Researcher: Which surface of the bacterial AMP nucleosidase does this nanobody cover?

The target sequence is: MKSFTYFSGAHSGNKPEYLEAARKVGTYLGQKGCFTKYGGSRTGLMGEFCFSYLKAQKEHSNSGKIVGILPQKYFSVNNPDKIGIEYIVTETLSERKNLLIKDVDAFLVMPGGTGTMDEIYEIIETDYLPADRDPTIKDYSIRPIFILNLFGYYDSTKAQLDHMITEGFLIPKKVESLFFYDTIEDYIAALDRFLES

The starting nanobody is: DVQLVESGGGVVQPGGSLRLSCVASGYFFSLYDMGWYRQAPGKEREKVAHISALGSTNYADSAKGRFTISRDESKNTVYLQMNSLRPEDTAAYYCRARGGYGGPDYWGQGTLVTVSS

This is the structural model for those sequences.
């Protein structure tokens, strides 16, 4: 079974469809029983994702697991005992980001802020760094990043990436792992195909 | 490093059938949009059939009703079943893959189909 890390904003956004999308993806992964990491927040899109995962996992009685990863200074604020999931607590935000990115097969990206963008770019740079530094390295592994572009939320990101490519600061190959989907239905259909591969 | 290898071309009589295969290597075959294109001597390369990562198919008018594109995720292979072949179908047939954002188009080396009259 494939494993995932979920990234999104800790806020709810300004439309109910954002929360609904987080619920649908959480329910989907919980039904499938995929091992899942996320940022540990119980609010906003992160909270809805986690709660929906747990509900579906319990309803299907599968071996699925969701793990929250958050720094020590935020651990008590999030009151993890009420959620009933395993947590990994880190000293620094850098350690948290590293643990969120390592040892998973793919990434789920919902609408979020600059922290979400930081995580996306970290994955890109980490996965392609060996080939970037030494073009003779052909045996490296990249991981798909599934991005929900609901209401065009990431259109400005796509425009910036296009501009980087046009101006010669980004080779297209470094972003071939990005897969944008405009609807939650297409997003989940892509996950289904990924799980069957 | 994505590679596409076509096979199944050959010489066939009008009205005959051929099945083309394209084996893909790469990171995300299940997420690629795939297609078949062809180029006759002295002509521009033209789309024949397309299959999205989601399974939606689309055909050029010249292929509709006679050709069928399909994909097998377990073998990383896309197929073009060509029936009722005509001399005007004579061309080099190329497999095309389009992956994620910003990724280049990947092309195979082509397989030759000749419909002799």
């Amino acid at each position: 079974m494939k494993s995932f890390t979920y990234f999104s904003g800790a806020h709810s956004g300004n439309k109910p469809e954002y929360l609904e999308a987080a619920r649908k993806v959480g329910t989907y992964l919980g039904q499938k029983g995929c091992f899942t990491k996320y940022g540990g927040s119980r609010t906003g899109l992160m909270g809805e994702f986690c709660f929906s995962y747990l509900k579906a996992q319990k309803e299907h009685s599968n071996s699925g697991k969701i793990v929250g990863i958050l720094p020590q200074k935020y651990f008590s604020v999030n009151n993890p005992d009420k959620i009933g999931i395993e947590y990994i607590v880190t000293e620094t935000l850098s350690e948290r980001k590293n643990l969120l990115i390592k040892d998973v097969d793919a990434f789920l990206v919902m609408p979020g802020g600059t922290g979400t963008m930081d995580e996306i770019y970290e994955i890109i740079e980490t996965d392609y760094l060996p080939a970037d530094r030494d073009p003779t390295i052909k045996d490296y592994s990249i991981r798909p990043i599934f991005i929900l572009n609901l209401f065009g939320y990431y259109d400005s990101t796509k425009a910036q990436l296009d501009h980087m490519i046009t101006e010669g600061f980004l080779i297209p190959k470094k972003v071939e792992s990005l897969f944008f989907y405009d609807t939650i239905e297409d997003y989940i259909a892509a996950l289904d195909r990924f799980l069957e591969s | 490093d994505v590679q596409l290898v076509e096979s199944g071309g050959g010489v066939v009589q009008p009205g005959g059938s051929l099945r083309l295969s394209c084996v893909a290597s790469g990171y995300f075959f299940s997420l690629y949009d795939m297609g078949w294109y062809r180029q006759a001597p002295g002509k521009e390369r033209e789309k024949v059939a397309h299959i999205s990562a989601l399974g939606s198919t689309n055909y050029a008018d010249s292929a509709k009703g006679r050709f069928t594109i399909s994909r097998d995720e377990s073998k990383n292979t896309v197929y073009l079943q060509m029936n009722s072949l005509r001399p005007e179908d004579t061309a080099a047939y190329y497999c095309r893959a389009r992956g994620g954002y910003g990724g280049p188009d990947y092309w195979g080396q082509g397989t030759l189909v000749t419909v002799s009259s």

Modeller: It covers hydrophobic strand residues near the target's C-terminus, with neighbouring loops and helices that carry charged side chains. All structures and binding changes here are computed, not measured. Numbering is sequential along each chain, not by an antibody scheme; residues mentioned up to 106 are the binder's, and higher ones the target's.

Researcher: The first round is S30F/A53S/G103N. S30 in CDR1 and A53 in CDR2 hydrogen-bond to R193 through their backbones, while G103 in CDR3 grazes P172 and E176. What happens?

Modeller: Predicted binding is weaker. No reliable pose emerges, so contacts cannot explain it, and the starting design stays.

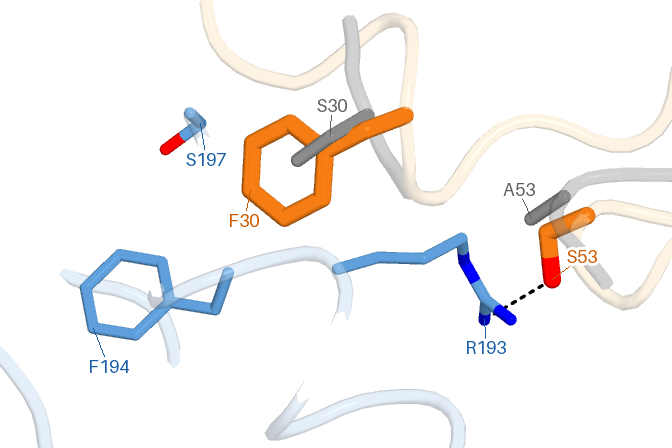
S30F/A53S near target R193, F194 and S197, with old side chains gray, new ones orange and target residues blue. Dashes in these pictures mark polar contacts in a single prediction; the description keeps to bonds found in a majority of the models.

Researcher: What about S30P/L54E? S30 also rests against R193, and L54 in CDR2 lies on D186, A189 and R193.

Modeller: Predicted affinity increases, and both carry forward. P30 keeps the backbone bond and reaches S197, while E54 forms a salt bridge with R193. Charge pairing may help, though neither mutation is isolated.

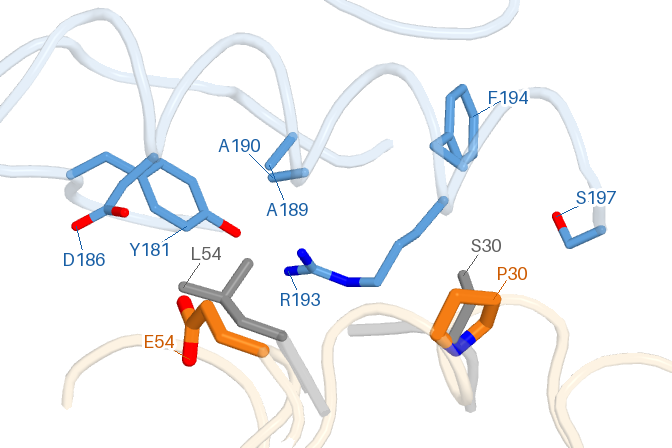
S30P/L54E near target D186, R193 and S197.

Researcher: Next is A53T/E54N, at the backbone bond and salt bridge to R193.

Modeller: This is predicted to impair binding and is dropped. Asparagine removes the charge and threonine adds branching, but without a trustworthy pose the cause is unclear.

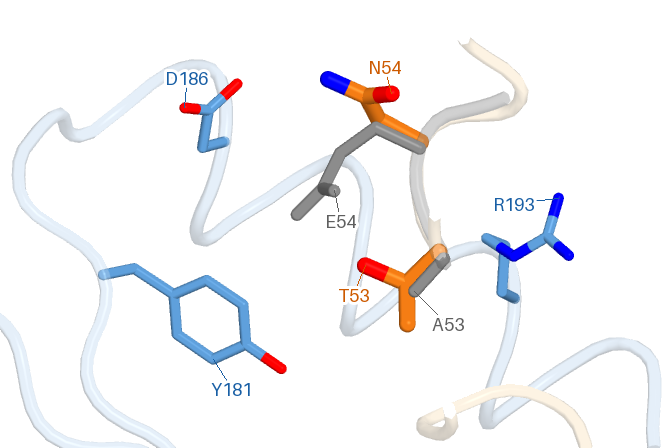
A53T/E54N near target Y181, D186 and R193.

Researcher: And Y32M? This CDR1 tyrosine has no steady target contact.

Modeller: Predicted binding is stronger, so it stays. M32 makes no steady contact either, but Y27 gains a bond to the E176 backbone, F28 trades R143 and F179 for F194, and L31 leaves A190. The effect may be indirect, through how CDR1 settles.

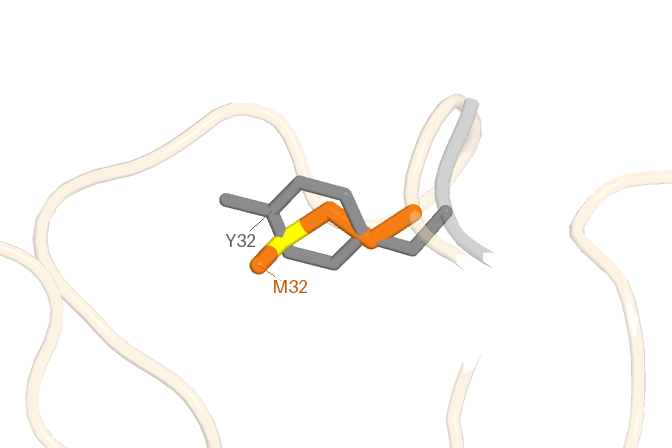
Y32M, with no target residue close enough to draw.

Researcher: Y106W changes a CDR3 tyrosine that hydrogen-bonds to K173 and E176.

Modeller: Predicted affinity decreases, so tyrosine remains. W106 only brushes E176, and CDR1 loses its new contacts as F28 shifts toward E176, S177 and F179. The tyrosine hydroxyl probably suits this charged patch better.

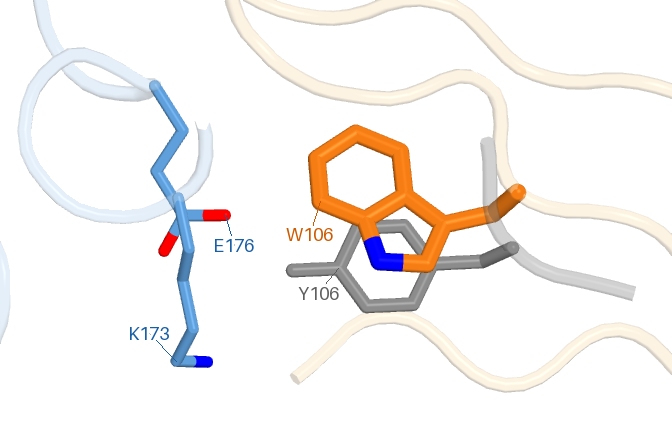
Y106W near target K173 and E176.

Researcher: How does G100F/Y101F fare? In CDR3, G100 pairs backbones with E176. Y101 does so with L178, hydrogen-bonds to D162 and the K158 backbone, and nestles against L161 and F180.

Modeller: Predicted binding is far weaker, with no dependable pose, and both are discarded. Bulk at 100 could disrupt the backbone pairing, while F101 lacks the hydrogen-bonding hydroxyl.

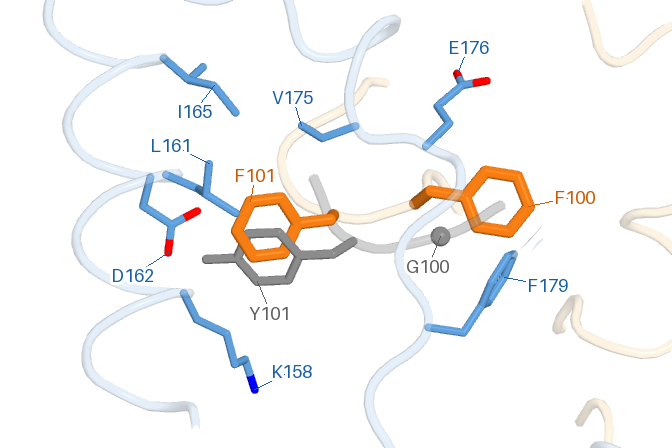
G100F/Y101F near target K158, D162 and E176.

Researcher: Then comes Y27W/P30S/E54G. Y27 in CDR1 touches I142, E176 and F179, P30 meets R193 and S197, and E54 holds the salt bridge.

Modeller: The trio is predicted to improve binding and becomes the best design so far. W27 lies against E176 and F179, S30 adds a bond to the R193 backbone, and G54 hardly reaches R193. The salt bridge appears dispensable, but no single mutation can take the credit.

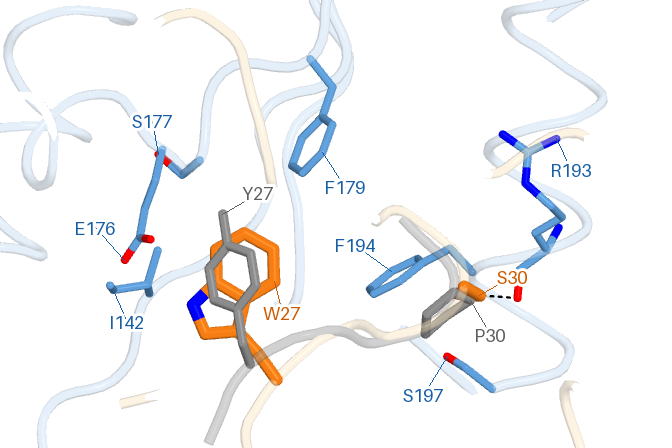
Y27W/P30S near target E176, F179 and R193.

Researcher: What of G54A/G103D? G54 skims R193, and G103 skims P172, V175 and E176.

Modeller: Predicted affinity falls, so neither is kept. A54 adds little, D103 finds no steady partner, and W27 loses E176 and F179. Repulsion between D103 and E176 is one possible cause.

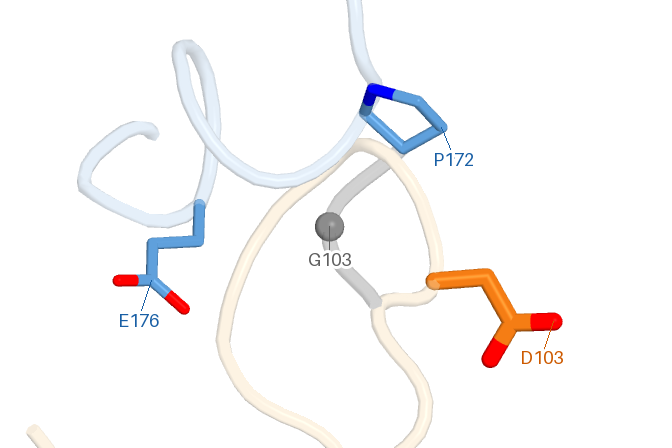
G103D near target P172 and E176.

Researcher: G102R/G103S replaces two CDR3 glycines that lightly touch the patch around I165, P172, V175 and E176.

Modeller: Predicted binding strengthens, and both are retained. R102 forms a salt bridge with D162 and leans on I165, S103 hydrogen-bonds to E176, and S30 gains a bond to S197. The new side chains plausibly complement the acidic surface.

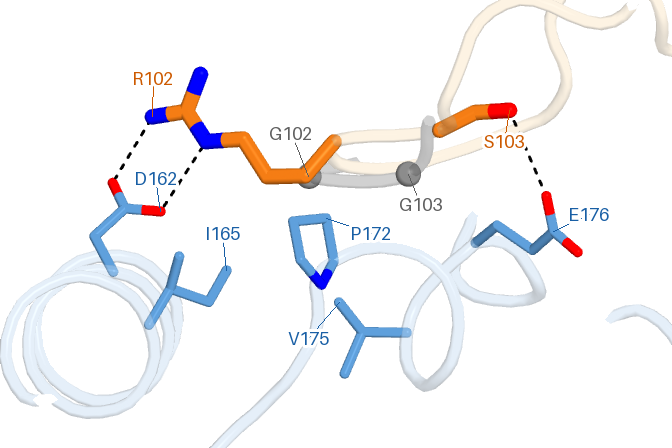
G102R/G103S near target D162, I165 and E176.

Researcher: And W27Y/S30P/S103G? W27 now covers I142, E176, S177 and F179, S30 bonds to R193 and S197, and S103 to E176.

Modeller: The combination is predicted to impair binding and is set aside. Y27 retains only I142, P30 loses the serine's extra hydrogen bonds, and G103 loses the E176 bond. Any of these might contribute.

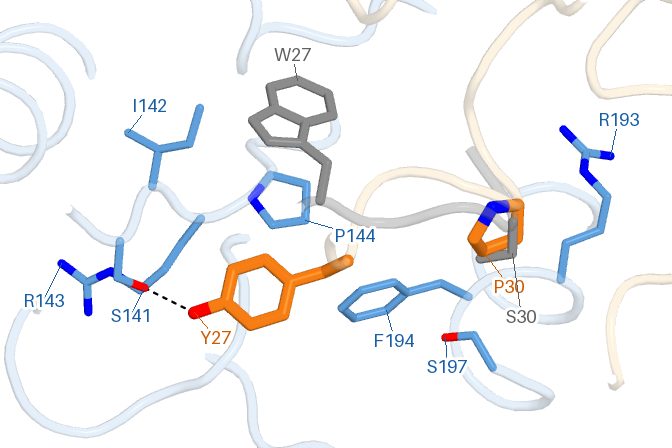
W27Y/S30P near target I142, R193 and S197.

Researcher: S30D/L31I alters that same S30 and its CDR1 neighbour, which sits among P144, F146, F179 and F194.

Modeller: Predicted affinity drops sharply, and the pair is rejected. D30 holds S197 but loses R193, despite their opposite charges, and I31 loses F194. Shape may matter more than charge here.

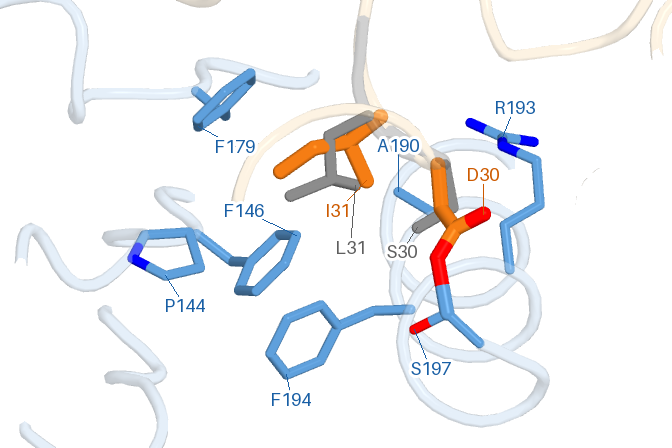
S30D/L31I near target F146, R193 and F194.

Researcher: What about S30F/Y101T? S30 grips R193 and S197, and Y101 spans K158, L161, D162, L178 and F180.

Modeller: Predicted binding is much weaker, without a credible pose, so neither stays. Threonine is probably too short to replace tyrosine, though F30 may also interfere.

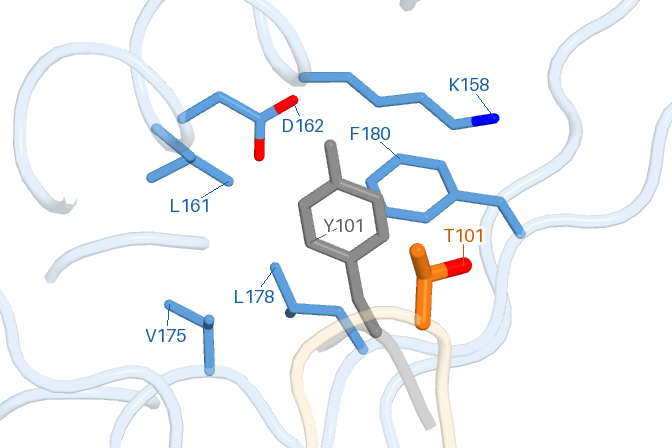
Y101T overlaid on the earlier pose, near target K158, D162 and F180.

Researcher: Suppose W27Y/S30P comes alone, changing the contacts around F179 and R193 while leaving S103.

Modeller: Predicted binding is about the same, so the best design so far stands. Y27 touches I142 and E176 and bonds to K173, while P30 rests on R193, F194 and S197. This variant differs from W27Y/S30P/S103G only at 103, which implicates S103G in that loss, probably through the missing E176 bond.

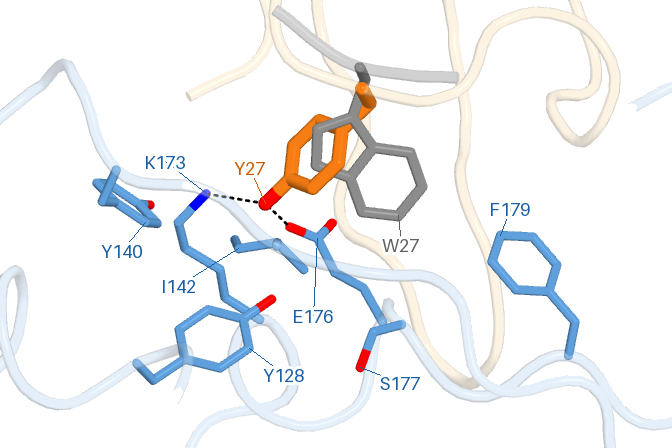
W27Y near target I142, K173 and E176.

Researcher: S30I/G100Y changes the serine at R193 and the glycine paired with E176.

Modeller: It is predicted to impair binding severely and is not adopted. No convincing pose forms; crowding at either small residue is conceivable.

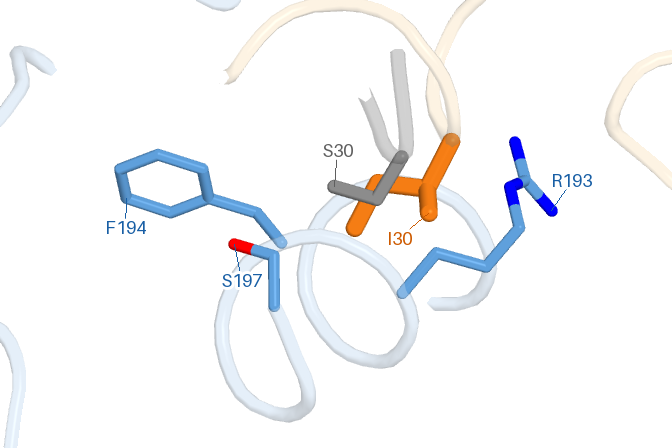
S30I near target R193, F194 and S197.

Researcher: How about G100V/Y101R/S103H? These CDR3 residues pair with the E176 and L178 backbones, fill the space by L161, and hydrogen-bond to D162 and E176.

Modeller: Predicted affinity decreases greatly, and all are dropped. With the pose unresolved, I can only suspect that positive charge cannot compensate for a disturbed fit.

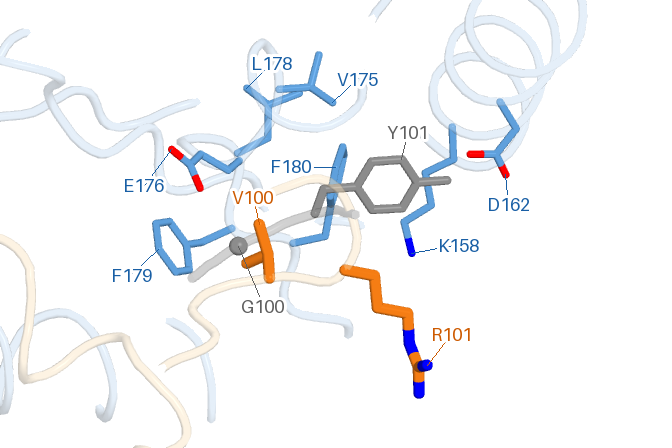
G100V/Y101R overlaid on the earlier pose, near target D162, E176 and L178.

Researcher: And W27Y by itself, replacing the ring against I142, E176, S177 and F179?

Modeller: Predicted affinity is essentially unchanged, and W27 stays. Y27 keeps I142 and hydrogen-bonds to E176, while F28 picks up E176 and F179. The neighbouring ring seems to compensate.

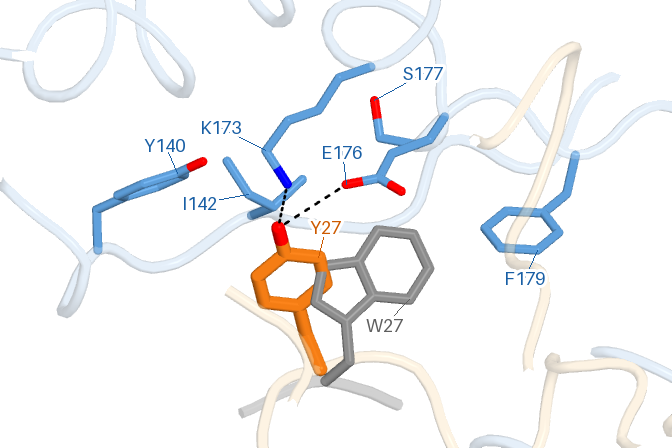
W27Y near target I142, E176 and F179.

Researcher: S30P/G54E changes the serine bonded to R193 and S197 and the glycine just brushing R193.

Modeller: Predicted binding holds level, so neither is taken up. P30 keeps the backbone bond and E54 restores the salt bridge, perhaps offsetting the serine's lost bonds.

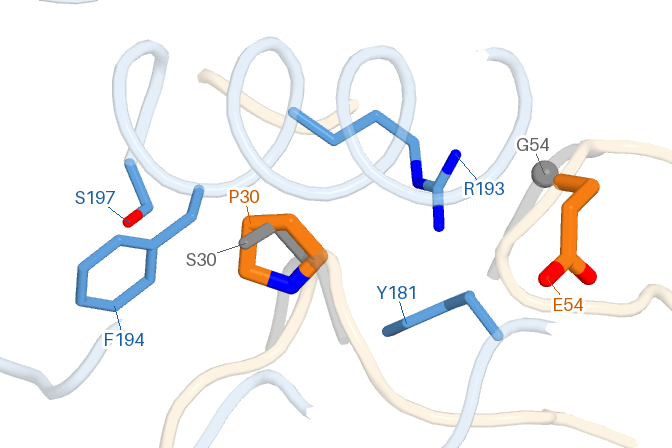
S30P/G54E near target R193, F194 and S197.

Researcher: What does F28I/G100R do? F28 in CDR1 lies against I142, R143, P144 and F194, and G100 pairs with E176.

Modeller: Predicted binding weakens greatly, leaving no reliable pose, and both are discarded. Every replacement of G100 accompanies a large loss, suggesting little room there, although none comes alone.

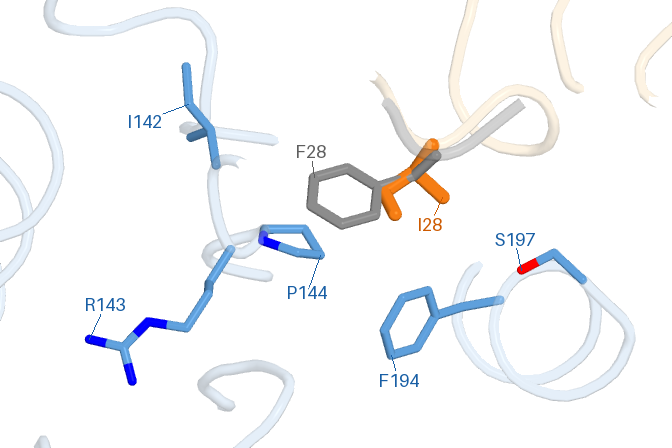
F28I near target I142, P144 and F194.

Researcher: Which design is best overall?

Modeller: The one from the G102R/G103S round, which carries Y27W/Y32M/L54G/G102R/G103S relative to the start. Its predicted binding is far stronger, with moderate confidence in the interface.

Its sequence is: DVQLVESGGGVVQPGGSLRLSCVASGWFFSLMDMGWYRQAPGKEREKVAHISAGGSTNYADSAKGRFTISRDESKNTVYLQMNSLRPEDTAAYYCRARGGYRSPDYWGQGTLVTVSS

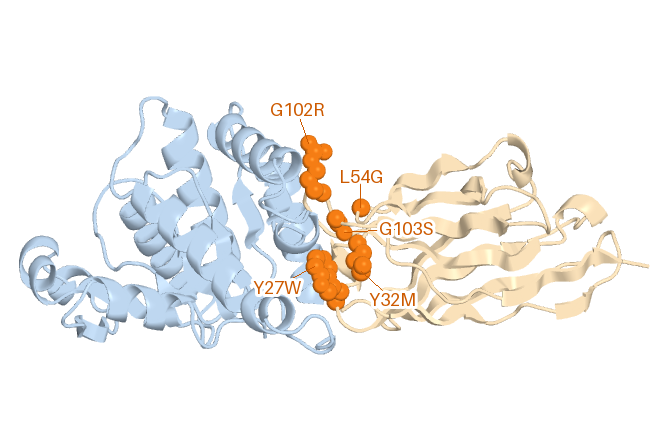
The final complex, with the target pale blue, the binder pale orange and side chains differing from the start as orange spheres.

Researcher: So what does this target want from a binder?

Modeller: In CDR3, the predictions favor G100 and Y101 pairing with the target's E176 and L178 backbones, with the tyrosine reaching K158, L161 and D162. They favor arginine at 102 facing D162, serine at 103 facing E176, and tyrosine at 106 between K173 and E176.

In CDR1, they favor tryptophan or tyrosine at 27, F28 and L31 on the hydrophobic patch around P144 and F194, and methionine over tyrosine at 32. Serine or proline at 30, together with A53 in CDR2, holds R193 through backbone bonds, while a salt bridge from 54 looks optional.

They disfavor tryptophan at 106 and glycine at 103. Bulk at 100, replacing Y101, large or acidic residues at 30, and aspartate at 103 also look worth avoiding, though that evidence comes only from combined mutations.